A binder for this site on a cupin type-2 domain-containing protein from Rhodobacterales has to cover a chemically mixed surface. Prolines, a valine and a methionine offer nonpolar carbon, but they lie among threonines, glutamates and exposed loop backbone, whose polar groups are costly to remove from water without a partner.

Target sequence: MIRAAAALAVLWTGAAAADDSYPPLDVLLQTTTTILGQPIAYPGGQAQITAAIVTMQPGQKTGWHDHDAPLFAYILEGEITVDYGPHGTKTYRTGDALVEALGSRHNGENTGDAPMRLLAVFAGAEGTPNTVPE

Starting binder, a 64-residue minibinder: DAELLARVKDPADRRRLASLLRRKNRISRRLEAARDGSMPMRDVMKASYRRAKIMGEILAILNQ

Folding the sequences together gives this model.
């Protein structure tokens, strides 16, 4: 429990709260915008969830790409630094959750000295690419 | 899928659908075989992109 701001765990009222019949949530992320502040929009058509584990060795890069579907990512171990071009860079580490940039090119690199693993969940649609490579 | 092909009356569209289904299935097998990490990340992205585009073309034929 956090002492100074108090009551968060029992009254984590800024996050999802549960009634007596539902287990407490440890909310990792709730957002309407991507890490670049873009509105999140799901593609039309038949919904298709793709969940995958991405593993990157030290120094490995994704290459420049963008996404046509919202991507939730959760860093399971290690770190990844993402170059958003004119929007700068950001490093994500174990325990970080994000919704990645939509329609804006970016390039990820494992800038740590150990393997990086993340959970990637695309909220996509059949026939719509999740990732558009350069 | 013989059933999907039978739904498409135009012979040219039916031939295109057959070709698209074969290509989609080939890419799917390649991606499945690469689950051991043998394919470079960039190539996995390209294959996945191509398969999704093919699926879009398939849906366009089936929904006309």
């Amino acid at each position: 429990m956090i002492r100074a701001a108090a009551a968060l765990a029992v009254l984590w009222t800024g996050a999802a709260a549960a009634d007596d019949s539902y287990p407490p949530l440890d909310v990792l992320l709730q957002t309407t915008t991507t890490i670049l502040g873009q509105p999140i929009a799901y593609p039309g058509g038949q919904a298709q969830i793709t969940a995958a584990i991405v593993t990157m060795q030290p120094g490995q890069k994704t290459g420049w790409h963008d996404h046509d579907a919202p991507l939730f990512a959760y860093i399971l171990e290690g770190e990844i630094t993402v170059d958003y071009g004119p929007h700068g860079t950001k490093t994500y580490r174990t325990g970080d959750a994000l919704v990645e940039a939509l329609g804006s090119r970016h390039n990820g690199e494992n800038t740590g000295d150990a393997p990086m693993r993340l959970l990637a969940v695309f909220a996509g649609a059949e026939g719509t690419p999740n990732t558009v490579p350069e | 899928d013989a059933e999907l092909l039978a739904r498409v009356k135009d012979p040219a569209d039916r031939r295109r659908l057959a070709s698209l289904l074969r290509r989609k299935n080939r890419i799917s097998r390649r991606l499945e075989a690469a689950r051991d990490g043998s394919m470079p990340m960039r190539d996995v992205m390209k294959a996945s992109y191509r398969r999704a585009k093919i699926m879009g073309e398939i849906l366009a034929i089936l929904n006309q």

The binder meets the target through its third helix, where all the edits lie. Every structure and binding outcome described here is computed, and none is measured. Each mutant is built on and compared with the parent sequence, meaning the best design up to that point.

The first mutant has glutamate in place of Met45, a binder residue that rests against the target's Thr62, His65 and Thr131. Predicted affinity decreases sharply. No reliable bound arrangement emerges, plausibly because a carboxylate is hard to accommodate where an uncharged, largely nonpolar side chain was sheltered.

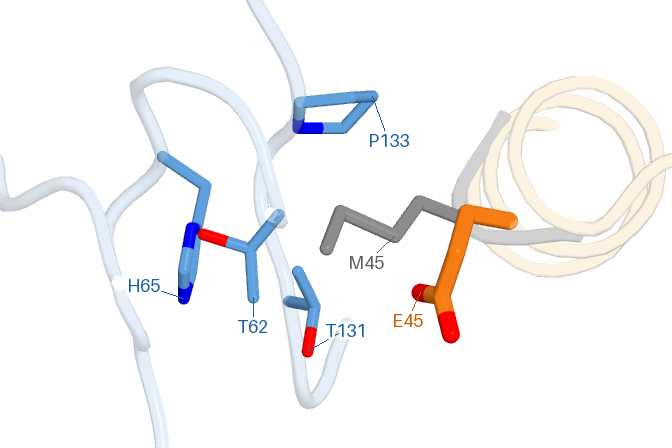
Glutamate in place of Met45 near Thr62, His65, Thr131 and Pro133, with the old side chain gray, the new one orange and target residues blue. These views use one predicted model apiece and draw its polar contacts as dashes; the text counts only contacts that most of the models share.

Methionine in place of Leu59 alters the binder's contact with target Glu126. This mutant is strongly disfavored by the calculation, which cannot place it on the target with confidence. Both residues are hydrophobic, so leucine's compact, branched shape may be what matters.

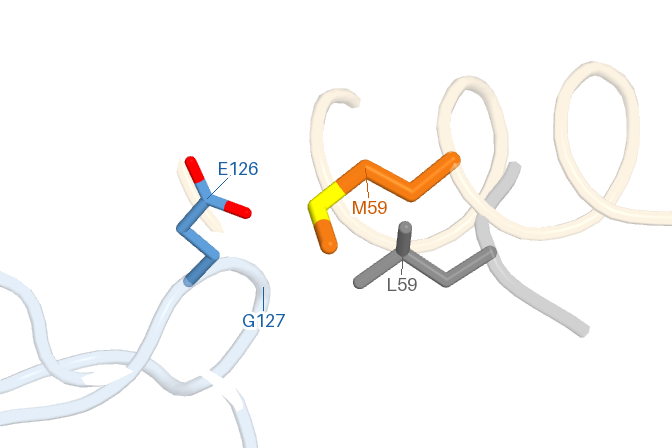
Methionine in place of Leu59, shown with target Glu126 and Gly127.

Next comes tyrosine in place of Ala52, whose methyl group lies against target Pro129. The mutant is predicted to bind far worse, and its position on the target is uncertain. An alanine already touching the proline probably leaves too little room for an aromatic ring.

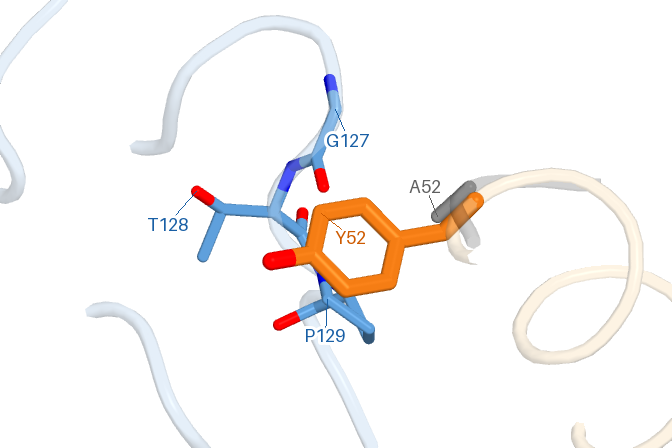
Tyrosine in place of Ala52, overlaid on the parent pose beside target Gly127, Thr128 and Pro129.

One mutant combines serine in place of Met45 with phenylalanine in place of Ala52, changing the contacts with target Thr62, His65 and Thr131 and with Pro129, respectively. The modelled interface deteriorates severely, leaving no dependable pose. Serine could leave a gap and phenylalanine could crowd the proline, but their effects cannot be separated.

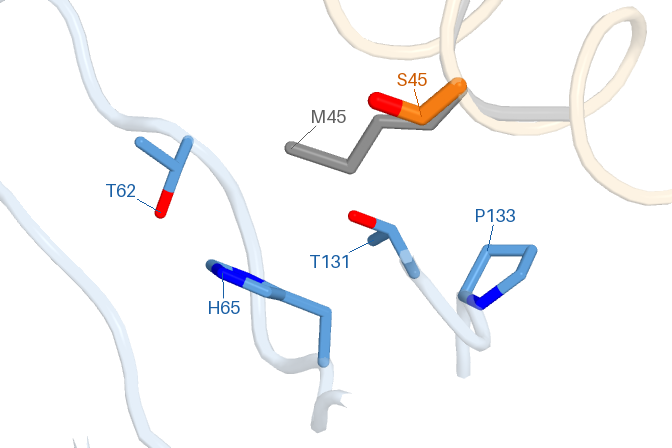
Serine in place of Met45, overlaid on the parent pose with target Thr62, His65, Thr131 and Pro133.

Alanine in place of Gly56 adds a methyl group where the binder only grazes target Gly127. Predicted affinity increases, and this mutant becomes the parent sequence. Ala56 now sits against Gly127, although binder Lys53 loses its contact with target Pro129. The methyl likely fills a small gap, and alanine also suits a helix better than glycine does.

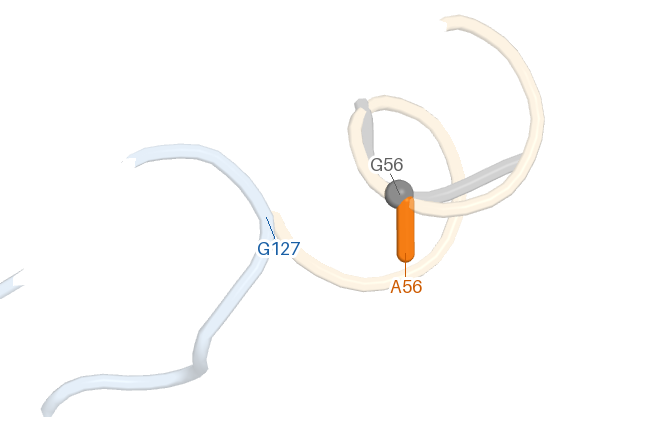
Alanine in place of Gly56, opposite target Gly127.

The following mutant pairs glutamine in place of Arg42, which has no persistent target contact, with tryptophan in place of Lys46, which touches target Pro133. The calculation favors it, and both edits join the parent sequence. Trp46 covers Pro133 and Glu134, while Gln42 brushes Thr62 and Glu134. Elsewhere on the binder, Met45 gains contact with Pro133 and Lys53 returns to Pro129. A broad indole ring is a natural partner for proline, though neither edit is tested alone and the credit remains with the pair.

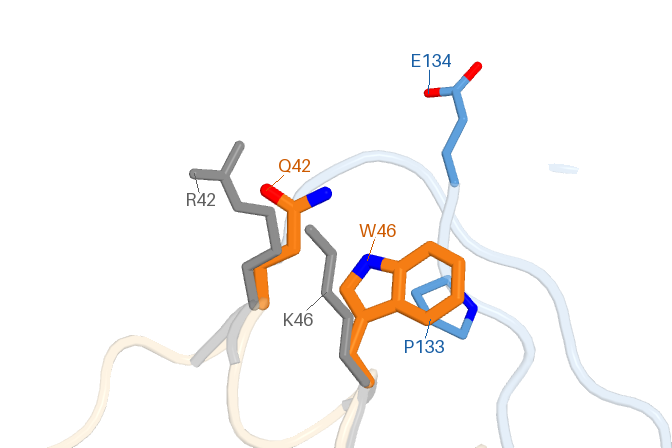
Tryptophan in place of Lys46 and glutamine in place of Arg42, with target Pro133 and Glu134.

Leucine in place of Met41 changes a binder residue that now lies against the target's Met56, Gln60 and Thr62. Predicted affinity is essentially unchanged, and the parent sequence is retained. Leu41 touches Val54 and Thr62 instead, and binder Met45 loses contact with Thr62. This patch appears to accept either hydrophobic shape.

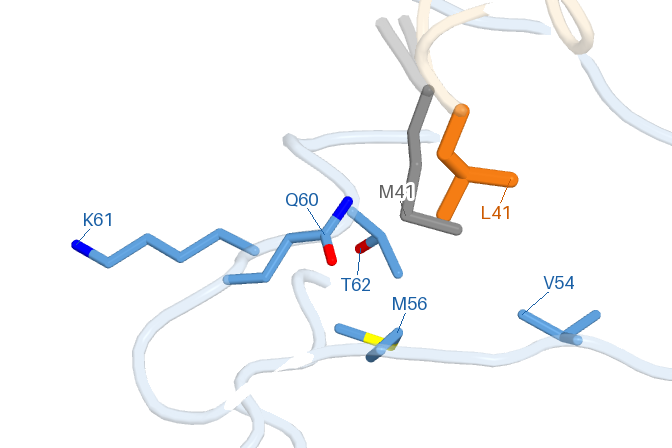
Leucine in place of Met41, among target Val54, Met56, Gln60, Lys61 and Thr62.

With threonine in place of Ala56, the binder's methyl contact with target Gly127 gives way to a branched, polar side chain. This mutant is expected to be a much weaker binder. Thr56 hydrogen-bonds to the Gly127 backbone, while binder Lys53 leaves Pro129. The new bond apparently fails to offset the extra bulk or threonine's poorer fit to a helix.

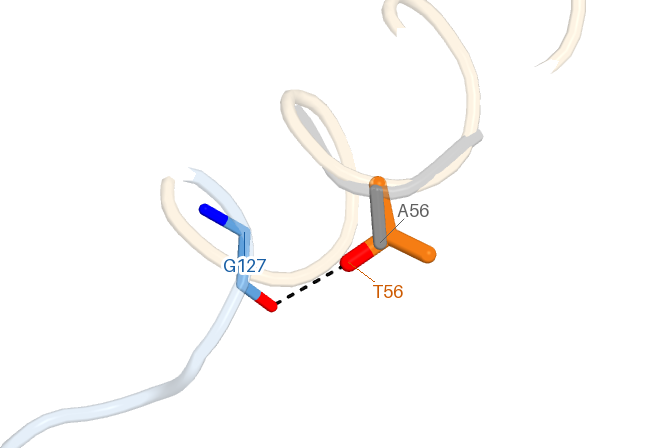
Threonine in place of Ala56, next to target Gly127.

Glutamine in place of Lys53 is tested together with phenylalanine in place of Met55. In the parent sequence, the lysine touches target Pro129 and the methionine lies along Glu126 and Gly127. The pair is heavily disfavored by the calculation, and no trustworthy complex results. A rigid ring may follow the loop less well than methionine does, but the shorter side chain at position 53 could also be responsible.

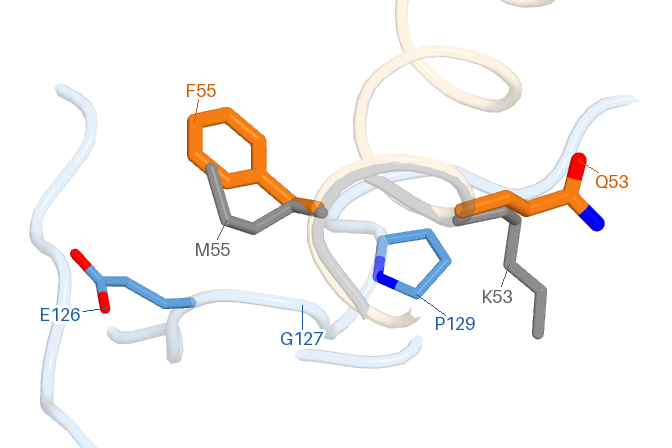
Phenylalanine in place of Met55 and glutamine in place of Lys53, with target Glu126, Gly127 and Pro129.

Leucine in place of Ala56 puts a larger nonpolar group at the binder's contact with target Gly127. Predicted affinity decreases steeply, and the binder has no well-defined placement. Taken with the glycine and threonine results, this suggests room for a methyl group and little more.

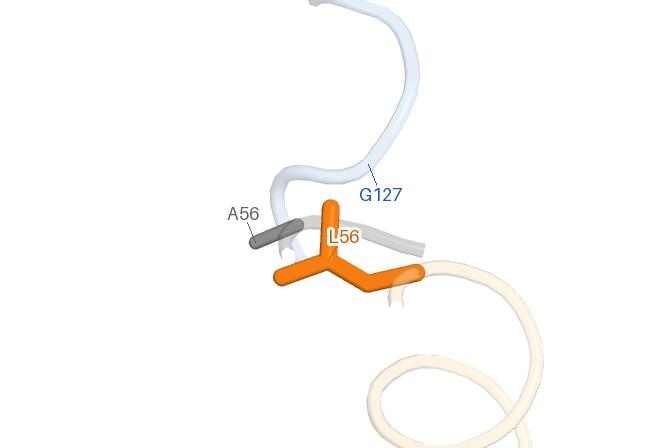
Leucine in place of Ala56, facing target Gly127.

Aspartate in place of Ser48 introduces a charge at a binder position with no lasting target contact. The modelled interface improves, and the edit is carried into the parent sequence. Asp48 makes only glancing contact with target Asn130. A carboxylate can stay hydrated at such an edge, but so light a touch does not explain the gain.

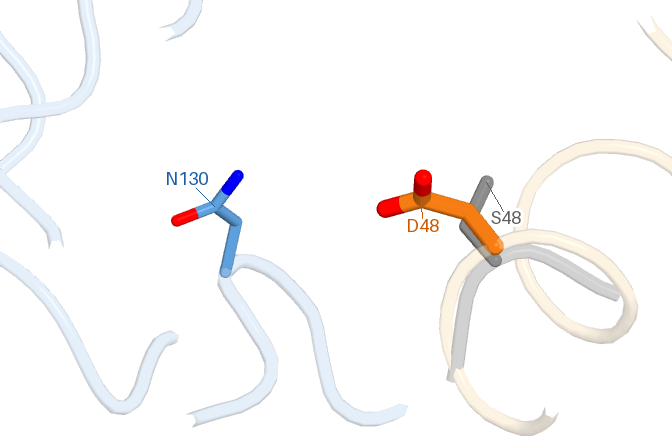
Aspartate in place of Ser48, near target Asn130.

Another mutant carries isoleucine in place of Tyr49, whose ring spans the target's Pro129, Val132 and Pro133. It is predicted to bind much worse. No convincing pose is found, which suggests that hydrophobicity alone cannot replace the reach and flat face of the ring.

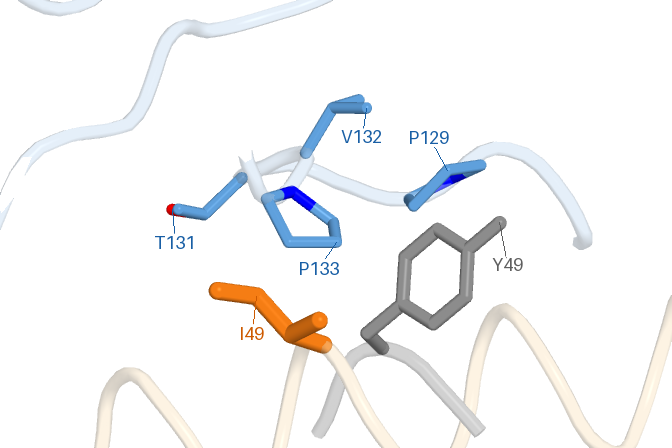
Isoleucine in place of Tyr49, with target Pro129, Thr131, Val132 and Pro133.

Serine in place of Tyr49 keeps a hydroxyl but removes the ring from the same target residues. Here the modelled interface deteriorates greatly. Ser49 only skims Pro129, Thr131, Val132 and Pro133. As with isoleucine, the likely cost is the loss of broad aromatic coverage.

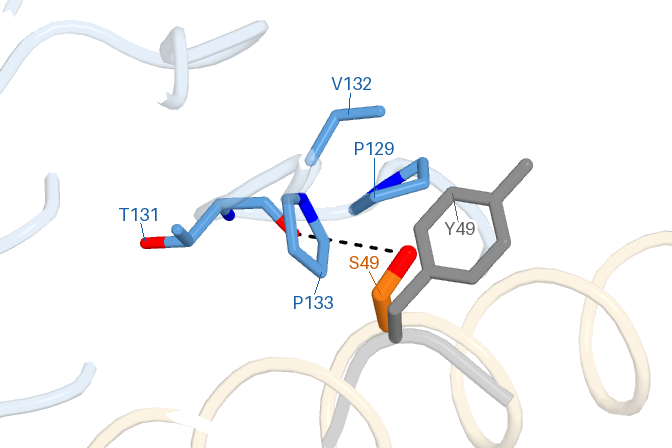
Serine in place of Tyr49, beside target Pro129, Thr131, Val132 and Pro133.

Glutamine in place of Met45 is combined with tyrosine in place of Asp48. The methionine currently touches target His65, Thr131 and Pro133, and the aspartate grazes Asn130. A far weaker binder is expected. Gln45 hydrogen-bonds to the Thr62 backbone and keeps Pro133 but gives up His65 and Thr131. Tyr48 finds no stable partner, and binder Met41 loses target Met56. The result fits a preference for nonpolar packing at position 45, although the edit at 48 may contribute.

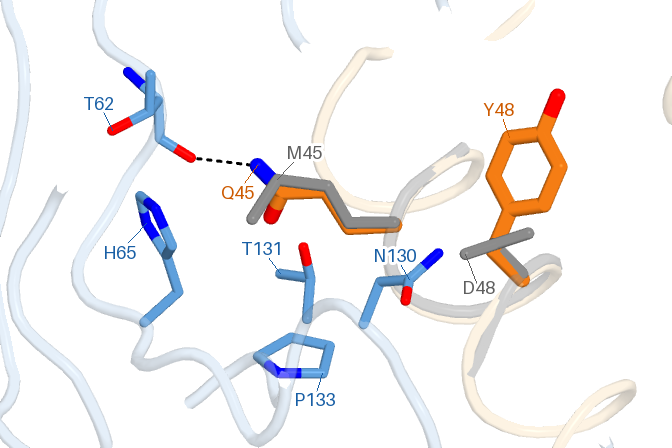
Glutamine in place of Met45 and tyrosine in place of Asp48, with target Thr62, His65, Asn130, Thr131 and Pro133.

Tryptophan in place of Leu59 enlarges the binder side chain that meets target Glu126. Predicted affinity decreases by a wide margin. Trp59 keeps Glu126 and reaches the target's Gln46, but binder Lys53 and Met55 lose Pro129 and Gly127, respectively. The ring may shift the helix away from the loop, again implying that leucine's shape matters.

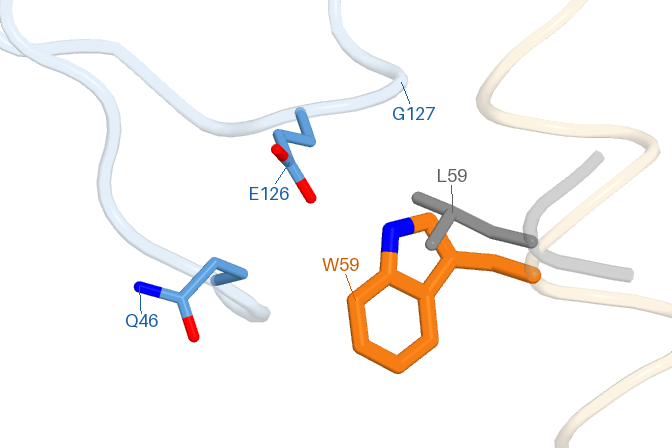
Tryptophan in place of Leu59, with target Gln46, Glu126 and Gly127.

Arginine in place of Leu59 sets a positive charge at that same contact with target Glu126. The calculation strongly disfavors the mutant and yields no credible binding geometry. Although a salt bridge is conceivable, arginine, like methionine and tryptophan, is longer than leucine and probably does not reproduce its fit.

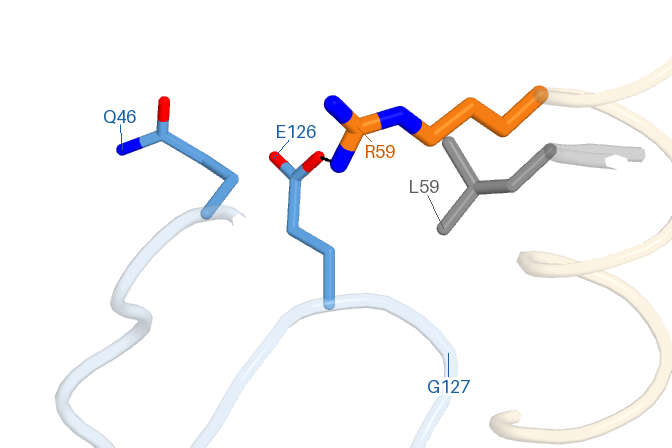
Arginine in place of Leu59, alongside target Gln46, Glu126 and Gly127.

The best design overall carries glutamine in place of Arg42, tryptophan in place of Lys46, aspartate in place of Ser48 and alanine in place of Gly56. It is predicted to bind far better than the starting binder, with a confidently modelled interface.

Final binder: DAELLARVKDPADRRRLASLLRRKNRISRRLEAARDGSMPMQDVMWADYRRAKIMAEILAILNQ

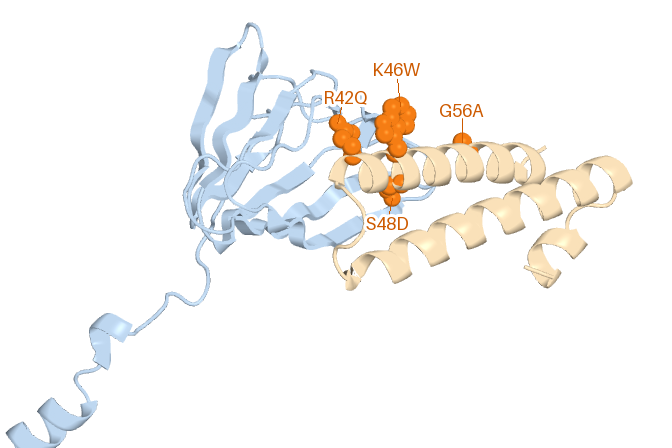
The whole final complex, with the target pale blue, the binder pale orange and the side chains that differ from the start as orange spheres.

For this target, the predictions favor a helix that lays closely fitted, mostly nonpolar side chains along the stretch from Glu126 to Glu134. On the binder, they favor an aromatic tyrosine at 49 across Pro129, Val132 and Pro133, methionine at 45 against His65, Thr131 and Pro133, and leucine at 59 against Glu126. Small alanines suit positions 52 and 56, where the helix closely approaches Pro129 and Gly127. Position 41, near target Thr62, accepts methionine or leucine, and aspartate is favored at the edge position 48. Tryptophan at 46, over Pro133 and Glu134, is supported together with glutamine at 42, while Lys53 and Met55 are likewise tested only as a pair and are best kept.

The calculations argue against bulk at 52 or 56, loss of the ring at 49, longer side chains at 59, and charge or, less certainly, neutral polar groups at 45. Both mutants that gain a hydrogen bond to the target backbone are predicted to bind far worse, so such a bond appears to be a poor trade for close packing here.